Researcher: An arginine on a loop, beside a patch of hydrophobic strand residues, marks this site on a DUF4365 domain-containing protein from Actinomycetes.

The target sequence is: MTKSAGEHWVCSVLASAGWGAALTRDGLERTDILAVRADGTRRMIEVQVKAASPMPRPNWRCGTKTQLPSLSDREWFVFVALDPTPGQAPTSYVVPRDHVWAAAWMEHQAWLTEPGVPPGKRNTGFDQARVYAPTWEGYRDAWDLLEQPTSQCPVRLPQAWRAWVDDPRVGLPPGHPWGDGLPDWQAVEGP

The starting minibinder is: QSEREDLMMILAEVFLDELKSIGDDPDVREARELYEAFKAAYAAGDEDAMMDILQKMYKLMRANQ

Here is the predicted structure of the unmutated complex.
Amino acid sequence: MTKSAGEHWVCSVLASAGWGAALTRDGLERTDILAVRADGTRRMIEVQVKAASPMPRPNWRCGTKTQLPSLSDREWFVFVALDPTPGQAPTSYVVPRDHVWAAAWMEHQAWLTEPGVPPGKRNTGFDQARVYAPTWEGYRDAWDLLEQPTSQCPVRLPQAWRAWVDDPRVGLPPGHPWGDGLPDWQAVEGP
Amino acid sequence: QSEREDLMMILAEVFLDELKSIGDDPDVREARELYEAFKAAYAAGDEDAMMDILQKMYKLMRANQ
Repeated sequence: MTKSAGEHWVCSVLASAGWGAALTRDGLERTDILAVRADGTRRMIEVQVKAASPMPRPNWRCGTKTQLPSLSDREWFVFVALDPTPGQAPTSYVVPRDHVWAAAWMEHQAWLTEPGVPPGKRNTGFDQARVYAPTWEGYRDAWDLLEQPTSQCPVRLPQAWRAWVDDPRVGLPPGHPWGDGLPDWQAVEGP
Repeated sequence: QSEREDLMMILAEVFLDELKSIGDDPDVREARELYEAFKAAYAAGDEDAMMDILQKMYKLMRANQ
């Protein structure tokens, strides 16, 4: 199934990048993979995988359970867009949990409040929030981000979203740590 | 002992160490009991029990964060 394919792909990449990775069993919230650096430091990461079946415009539901704050400096998501051709490598996006919380909330809030939309016309709850692949472009194959704590990662969300942080229409989710200090905003241009 | 079992042992040690640092006395005691049970499962080669215990230790650690 799509979830299993995504999880095994992520485990494979983590292993090749020097992590010992263990898939957790069903019923464990917040994480699908526990991984430890193989270099003797015993540095650990906690990874949740969200996989999308093959489609022209990959996207992932990032509802309120995905929008939960981090409990540690080592919580990550990997978003996986499966290729329609068996044997072709999926696309992966490596994103800190707090960046996912912000992005999912901001993309949905911006949609709810889009200028020109009549009041009350858009009223879908945040549990139905979706994030689309262009939002994650700066995180494509960003396995190098795993070399540091999540709190030290730059923001790689689209450059235009930097202005949303200060825009009363959008802003940040309530209580988000970026409210106490915004990391460097380092949007990455695509190929 | 397999590479996977050794990985799970390392994870259990990480969880125990963190719980000793952040947990209150009852949770540290529970973490130590879980770790002793984990070592017994490891000696027996019982990977299902090892993962079951590991996930309990993870949940305990998470509840203290």

How does the binder sit?

Modeller: Its first helix lies across the target's strands, including Leu34, Val36 and Met44. Its third follows the loop bearing that arginine, Arg25. All structures and outcomes here are computed predictions, untested by experiment. Each variant is compared with the parent, the best design so far.

Researcher: Take I10S/Y58W. Binder Ile10 rests on target Val36, while Tyr58 touches Leu28, Thr31 and Leu34 and hydrogen-bonds to Glu46. What happens?

Modeller: A large predicted loss, with no reliable placement of the binder. Serine may give up hydrophobic contact, or tryptophan may be too bulky. The starting design remains the parent.

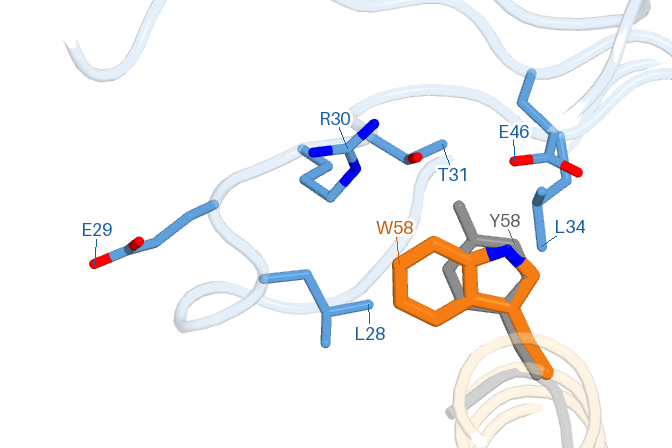
Y58W near target Leu28, Thr31, Leu34 and Glu46, with the old side chain gray, the new one orange and target residues blue. Here and below, any dashes link polar atoms that lie close in one sampled model; a bond that most other predictions lack is treated as absent in the text.

Researcher: And R62H? Binder Arg62 hydrogen-bonds to the target's Glu29 backbone and touches Arg30 and Leu71.

Modeller: The modelled interaction is about the same, so the parent stays. Histidine keeps Leu71 and hydrogen-bonds to Glu46, perhaps trading one polar contact for another.

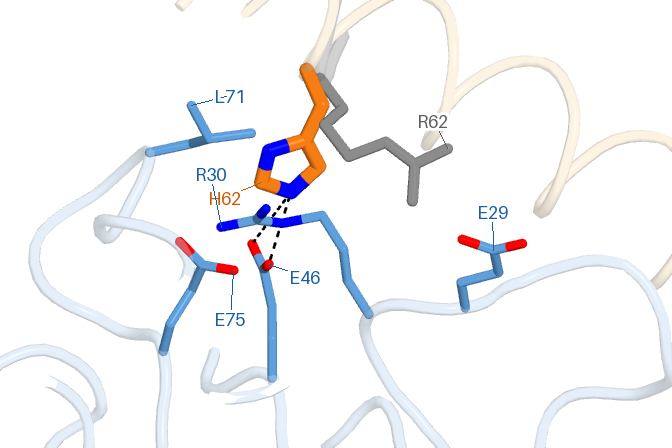
R62H among target Glu29, Arg30, Glu46 and Leu71.

Researcher: What about F15I, in the first helix? Phe15 lies against target Leu34 and Met44.

Modeller: It is predicted to stabilize the complex and becomes the parent. Ile15 touches only Met44, which binder Met61 now also reaches. The smaller hydrophobic side chain probably lets both helices settle around that methionine.

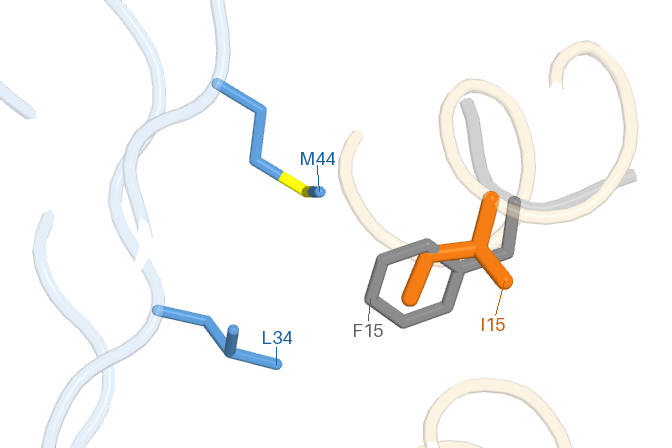
F15I beside target Leu34 and Met44.

Researcher: How about I10V/M51L? In this parent, Ile10 contacts target Val36 and Arg42, and Met51 contacts Thr24 and Arg25.

Modeller: The modelled interaction gets much weaker, and neither change is kept. Val10 retains only Val36 and Leu51 only Arg25, although binder Gln55 picks up Thr24. Shorter reach at either position could be responsible.

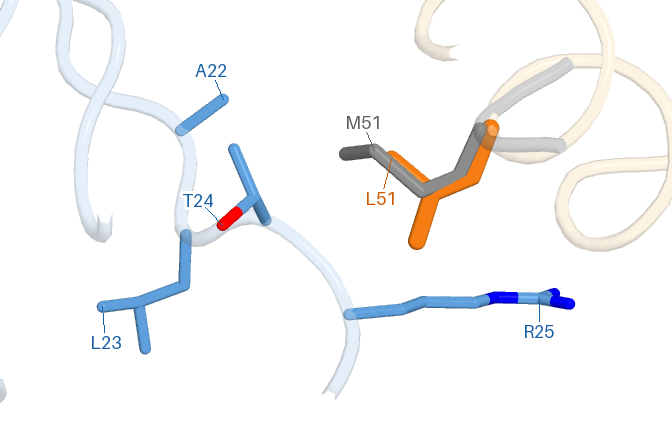
M51L beside target Thr24 and Arg25.

Researcher: Consider V14H/Q65V. Val14 sits against target Arg42 and Met44, and the binder's terminal Gln65 against Leu71.

Modeller: This variant is far less likely to bind, by the model, and is dropped. It has no dependable binding pose. A polar ring may fit poorly in valine's place, but the terminal change could also matter.

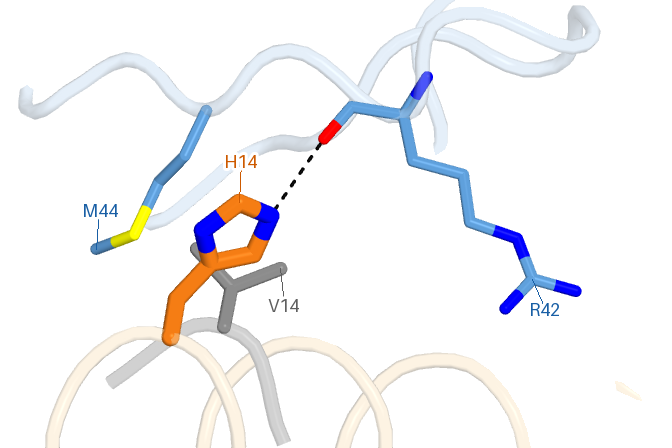
V14H near target Arg42 and Met44.

Researcher: What does E3P/L7T do? Glu3 has no lasting target contact, and Leu7 covers target Gly20, Ala21 and Ala22.

Modeller: It brings a predicted gain, and both changes carry forward. Pro3 makes no steady contact, Thr7 keeps Gly20 and Ala21, and binder Gln65 eases off Leu71. These contacts don't explain the gain. Proline may suit the helix's start, or threonine this surface of small residues.

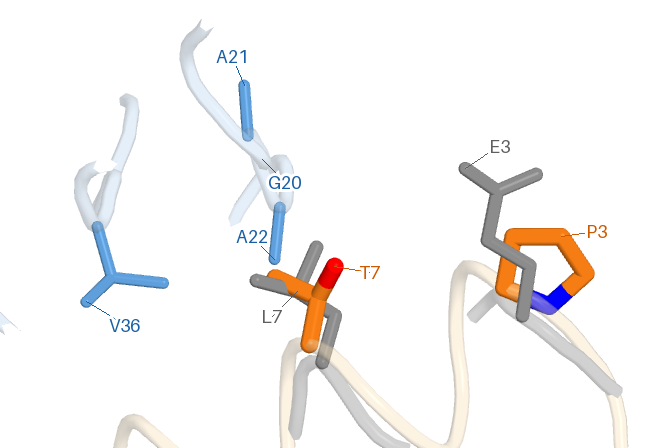
E3P/L7T, with target Gly20, Ala21, Ala22 and Val36.

Researcher: And V14H/D48I? Val14 still touches target Arg42 and Met44. Asp48, in the third helix, has a salt bridge and a backbone hydrogen bond with Arg25.

Modeller: The pair is predicted to destabilize the complex, so the parent stands. His14 keeps only Met44, and Ile48 has no steady partner. Binder Leu11 loses Ala35, and Tyr58 replaces Met61 against Met44. Disturbed packing or the lost polar contacts could account for it.

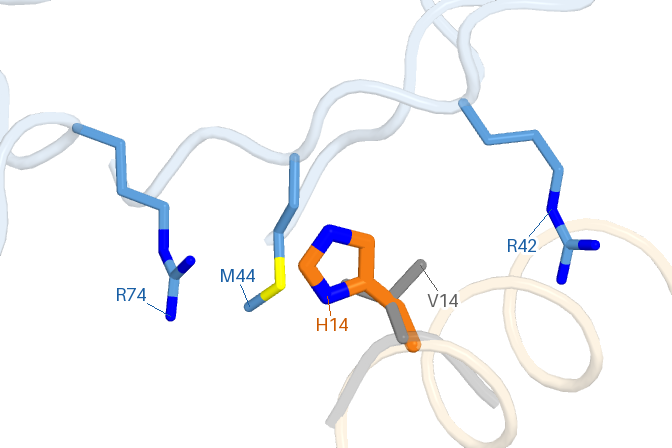
V14H with target Arg42, Met44 and Arg74.

Researcher: What of V14Y/M61I? Both original residues contact target Met44, and Val14 also meets Arg42.

Modeller: The predicted loss is large, and both are discarded. Tyr14 keeps those partners and hydrogen-bonds to Arg74, but Ile61 only grazes Arg74. Binder Ile15 loses Met44, Leu11 loses Ala35 and Tyr58 loses Thr31. As with histidine, a ring at 14 may crowd its neighbours, though neither appears without a second change.

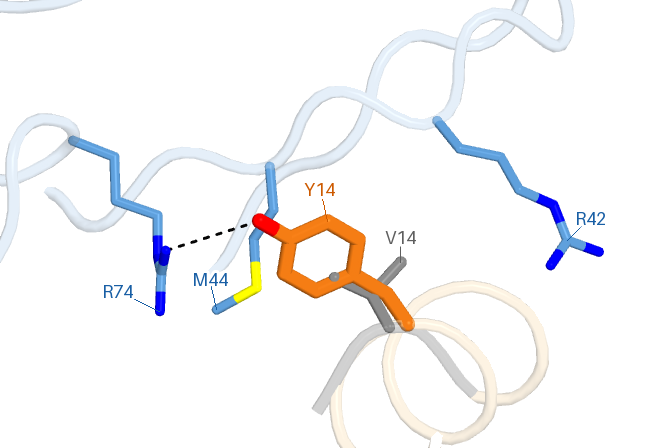
V14Y with target Arg42, Met44 and Arg74.

Researcher: Take Y58R/Q65R. Tyr58 touches target Leu28 and Leu34 and hydrogen-bonds to Thr31 and Glu46. Gln65 only brushes Leu71, Ser72 and Arg74.

Modeller: The modelled interaction weakens sharply, leaving the parent in place. Arg58 forms a salt bridge with Glu46 but leaves Leu34. Arg65 hydrogen-bonds to Leu71's backbone yet sits near the positive Arg74. Lost hydrophobic contact and repulsion may outweigh the new bonds.

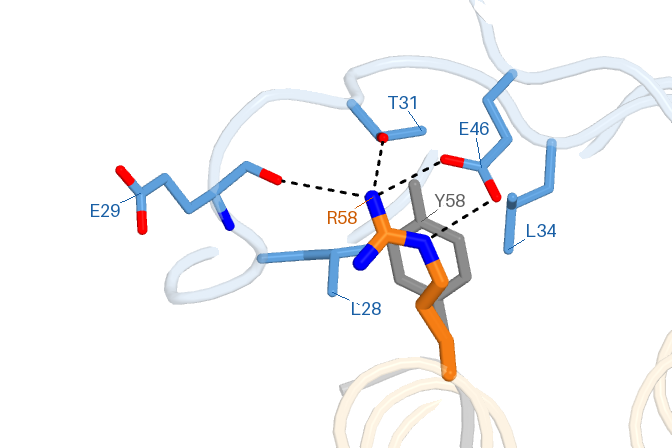
Y58R among target Leu28, Thr31, Leu34 and Glu46.

Researcher: How does E18Q/Q55L fare? Glu18 pairs with target Arg74. Gln55 hydrogen-bonds to Arg25's backbone and lies against Arg25 and Leu28.

Modeller: There is no clear predicted difference, and the parent stays. Gln18 scarcely reaches Arg74, and Leu55 rests on Thr24 and Arg25. New hydrogen bonds, from binder Arg62 to Glu29's backbone and from Gln65 to Arg74, may compensate for those lost.

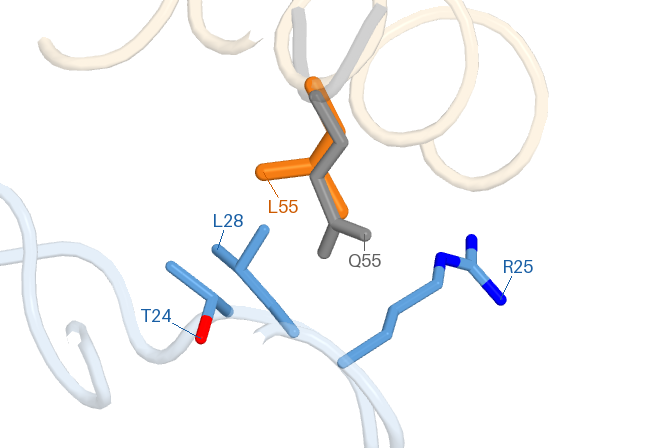
Q55L beside target Thr24, Arg25 and Leu28.

Researcher: What about R62H in this parent? Arg62 now has salt bridges with target Glu46 and Glu75, touches Leu71 and lies near the like-charged Arg30.

Modeller: Again the modelled interaction holds level, and the change isn't adopted. His62 hydrogen-bonds to Glu46 and keeps Leu71, which binder Gln65 also contacts. Relief from repulsion may offset the lost salt bridges.

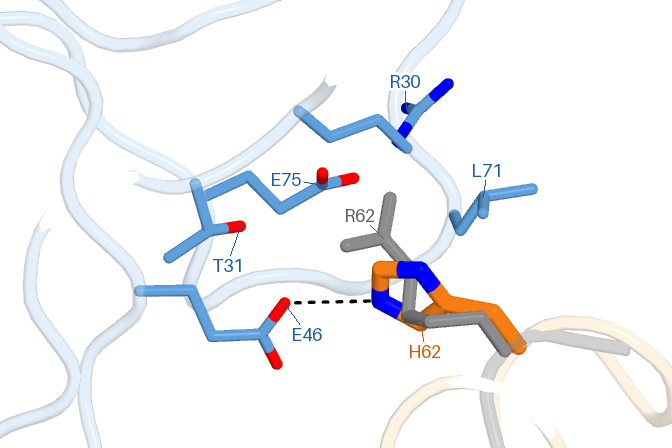
R62H among target Arg30, Glu46, Leu71 and Glu75.

Researcher: And R4F/I15K? Arg4 only skims target Ala22 and Leu23, while Ile15 rests on Met44.

Modeller: This is predicted to destabilize the complex greatly, so it is set aside. Phe4 reaches Ala22, but Lys15 leaves Met44 and brings positive charge near Arg74. Binder Gln55 also loses Arg25. Lysine in a hydrophobic spot is the likelier cause, though it isn't isolated.

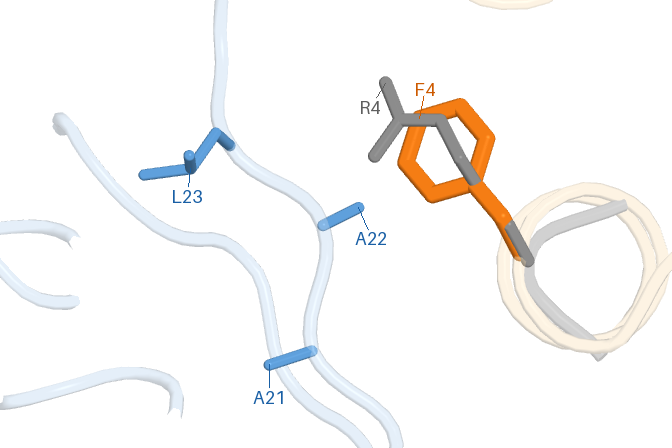
R4F near target Ala21, Ala22 and Leu23.

Researcher: Consider T7D/L54V. Thr7 contacts target Gly20 and Ala21, and Leu54 makes marginal contact with Leu34.

Modeller: That variant is less likely to bind, by the model, and isn't kept. Asp7 holds only Gly20, Val54 remains marginal, and binder Leu11 loses Ala35. A carboxylate may be costly against these small nonpolar residues.

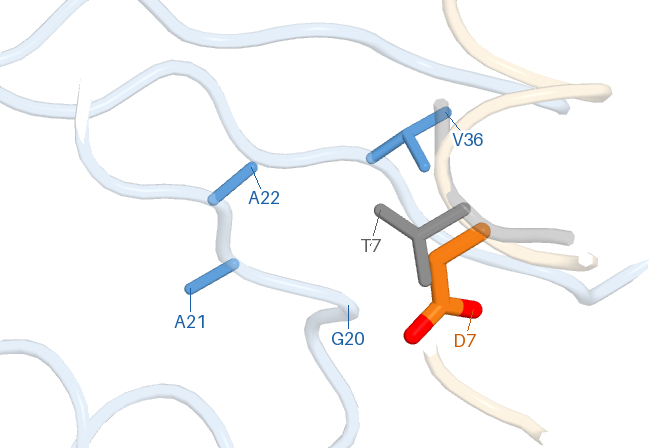
T7D near target Gly20, Ala21, Ala22 and Val36.

Researcher: What happens with M51F/Q65G? Met51 lies along target Thr24 and Arg25, and Gln65 lightly touches Leu71, Ser72 and Arg74.

Modeller: A large predicted loss leaves the parent unchanged. Phe51 contacts Leu23 instead, Gly65 just brushes Leu71, and binder Asp48 loses its salt bridge with Arg25. Flexible methionine may follow this loop better than phenylalanine or leucine, although both come with other changes.

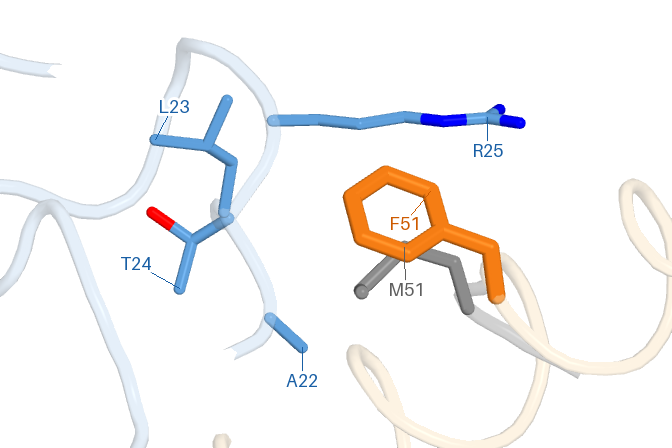
M51F beside target Leu23, Thr24 and Arg25.

Researcher: And Y58H alone? Tyr58 has its contacts with target Leu28 and Leu34 and its hydrogen bonds to Thr31 and Glu46.

Modeller: Predicted binding is essentially unchanged, so tyrosine stays. His58 keeps Leu34 and the Glu46 bond. Binder Leu54 closes on Leu34, and Arg62 hydrogen-bonds to Thr31 and Glu29's backbone. Neighbours seem able to make up for a smaller residue here.

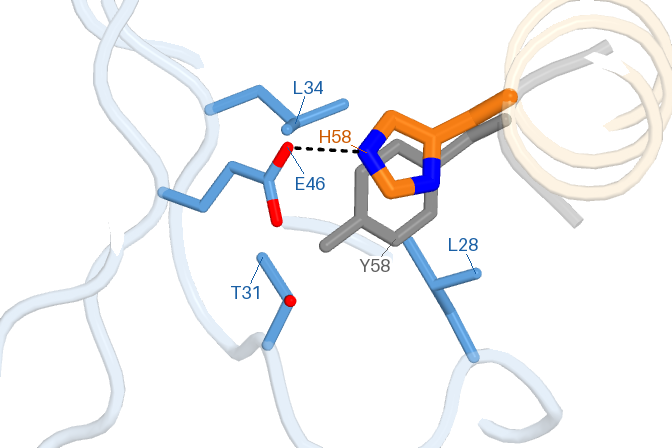
Y58H among target Leu28, Thr31, Leu34 and Glu46.

Researcher: How about L11F/Q55D? Leu11 nestles among target Leu34, Ala35, Val36 and Met44. Gln55 touches Leu28 and bonds to Arg25's backbone.

Modeller: By the model, binding becomes far less likely, and the variant is dropped. No convincing pose emerges. Phenylalanine may overfill the central patch. Leucine's tolerance at 55 suggests that bond is dispensable, but aspartate's charge could still hurt.

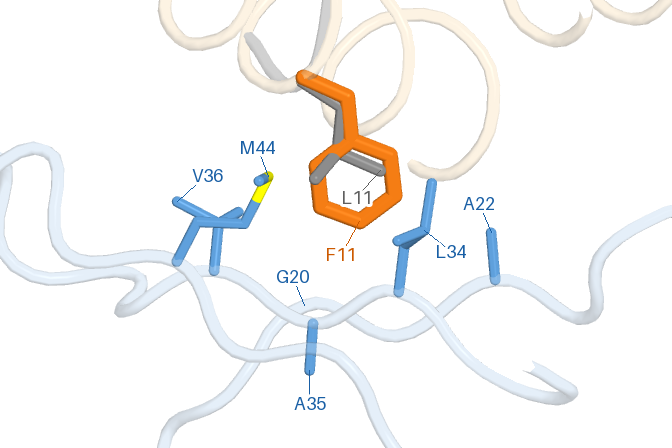
L11F among target Leu34, Ala35, Val36 and Met44.

Researcher: What does R4L/Y58V do? Arg4 hardly reaches target Ala22 and Leu23. Tyr58 contacts Leu28 and Leu34 and bonds to Thr31 and Glu46.

Modeller: The modelled interaction gets stronger, making this the parent. Leu4 rests on Ala22, and Val58 keeps both leucines without the hydrogen bonds. As with His58, binder Leu54 meets Leu34, and Arg62 bonds to Thr31 and Glu29's backbone. Better hydrophobic fit is plausible, but the credit can't be divided between the changes.

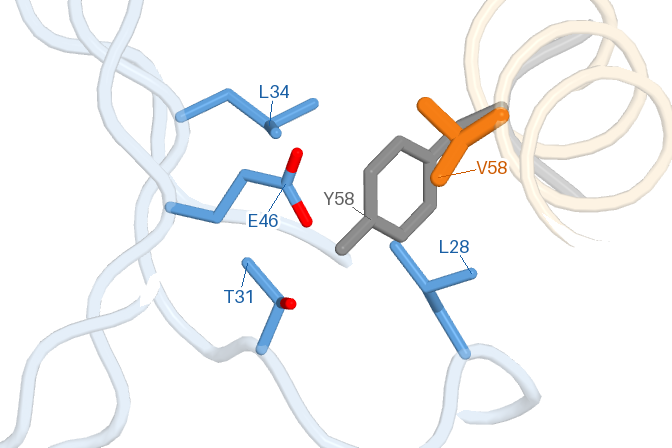
Y58V among target Leu28, Thr31, Leu34 and Glu46.

Researcher: And E13G/D48Q? Glu13 forms a salt bridge with target Arg42, and Asp48 one with Arg25.

Modeller: The predicted effect is about neutral, so neither is adopted. Gly13's backbone hydrogen-bonds to Arg42, and Gln48 lies against Arg25. These salt bridges appear replaceable when some contact remains.

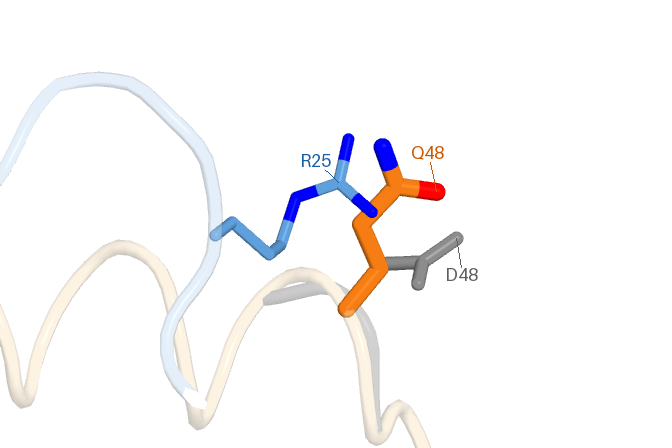
D48Q beside target Arg25.

Researcher: Which design is best overall?

Modeller: The one carrying E3P/R4L/L7T/F15I/Y58V, a large predicted gain over the start, with a confidently modelled interface.

Its sequence is: QSPLEDTMMILAEVILDELKSIGDDPDVREARELYEAFKAAYAAGDEDAMMDILQKMVKLMRANQ

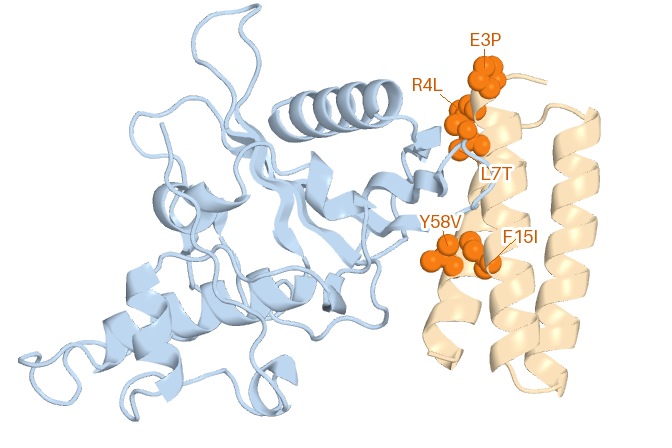
The final complex, with the target pale blue, the binder pale orange and side chains that differ from the start as orange spheres.

Researcher: What does this target want from a binder?

Modeller: The predictions favor compact hydrophobic side chains over its strands. Binder Ile10, Leu11, Val14 and Ile15, with Leu54, Val58 and Met61, cover the target's Leu34, Val36 and Met44. Leu4 and the small, uncharged Thr7 suit the stretch from Gly20 to Ala22. Along the target's loop, the favored design keeps flexible Met51 against Thr24 and Arg25, and Asp48 and Asp52 paired with Arg25. Polar positions 13, 18, 48 and 62 tolerate some substitution, as does 55.

The predictions disfavor rings at binder positions 11, 14 and 51, shorter side chains at 10, tryptophan or arginine at 58, aspartate at 7, and positive charge near target Arg74. Those warnings come from paired changes, so each is tentative. Overall, close hydrophobic fit appears to matter more than added hydrogen bonds or salt bridges.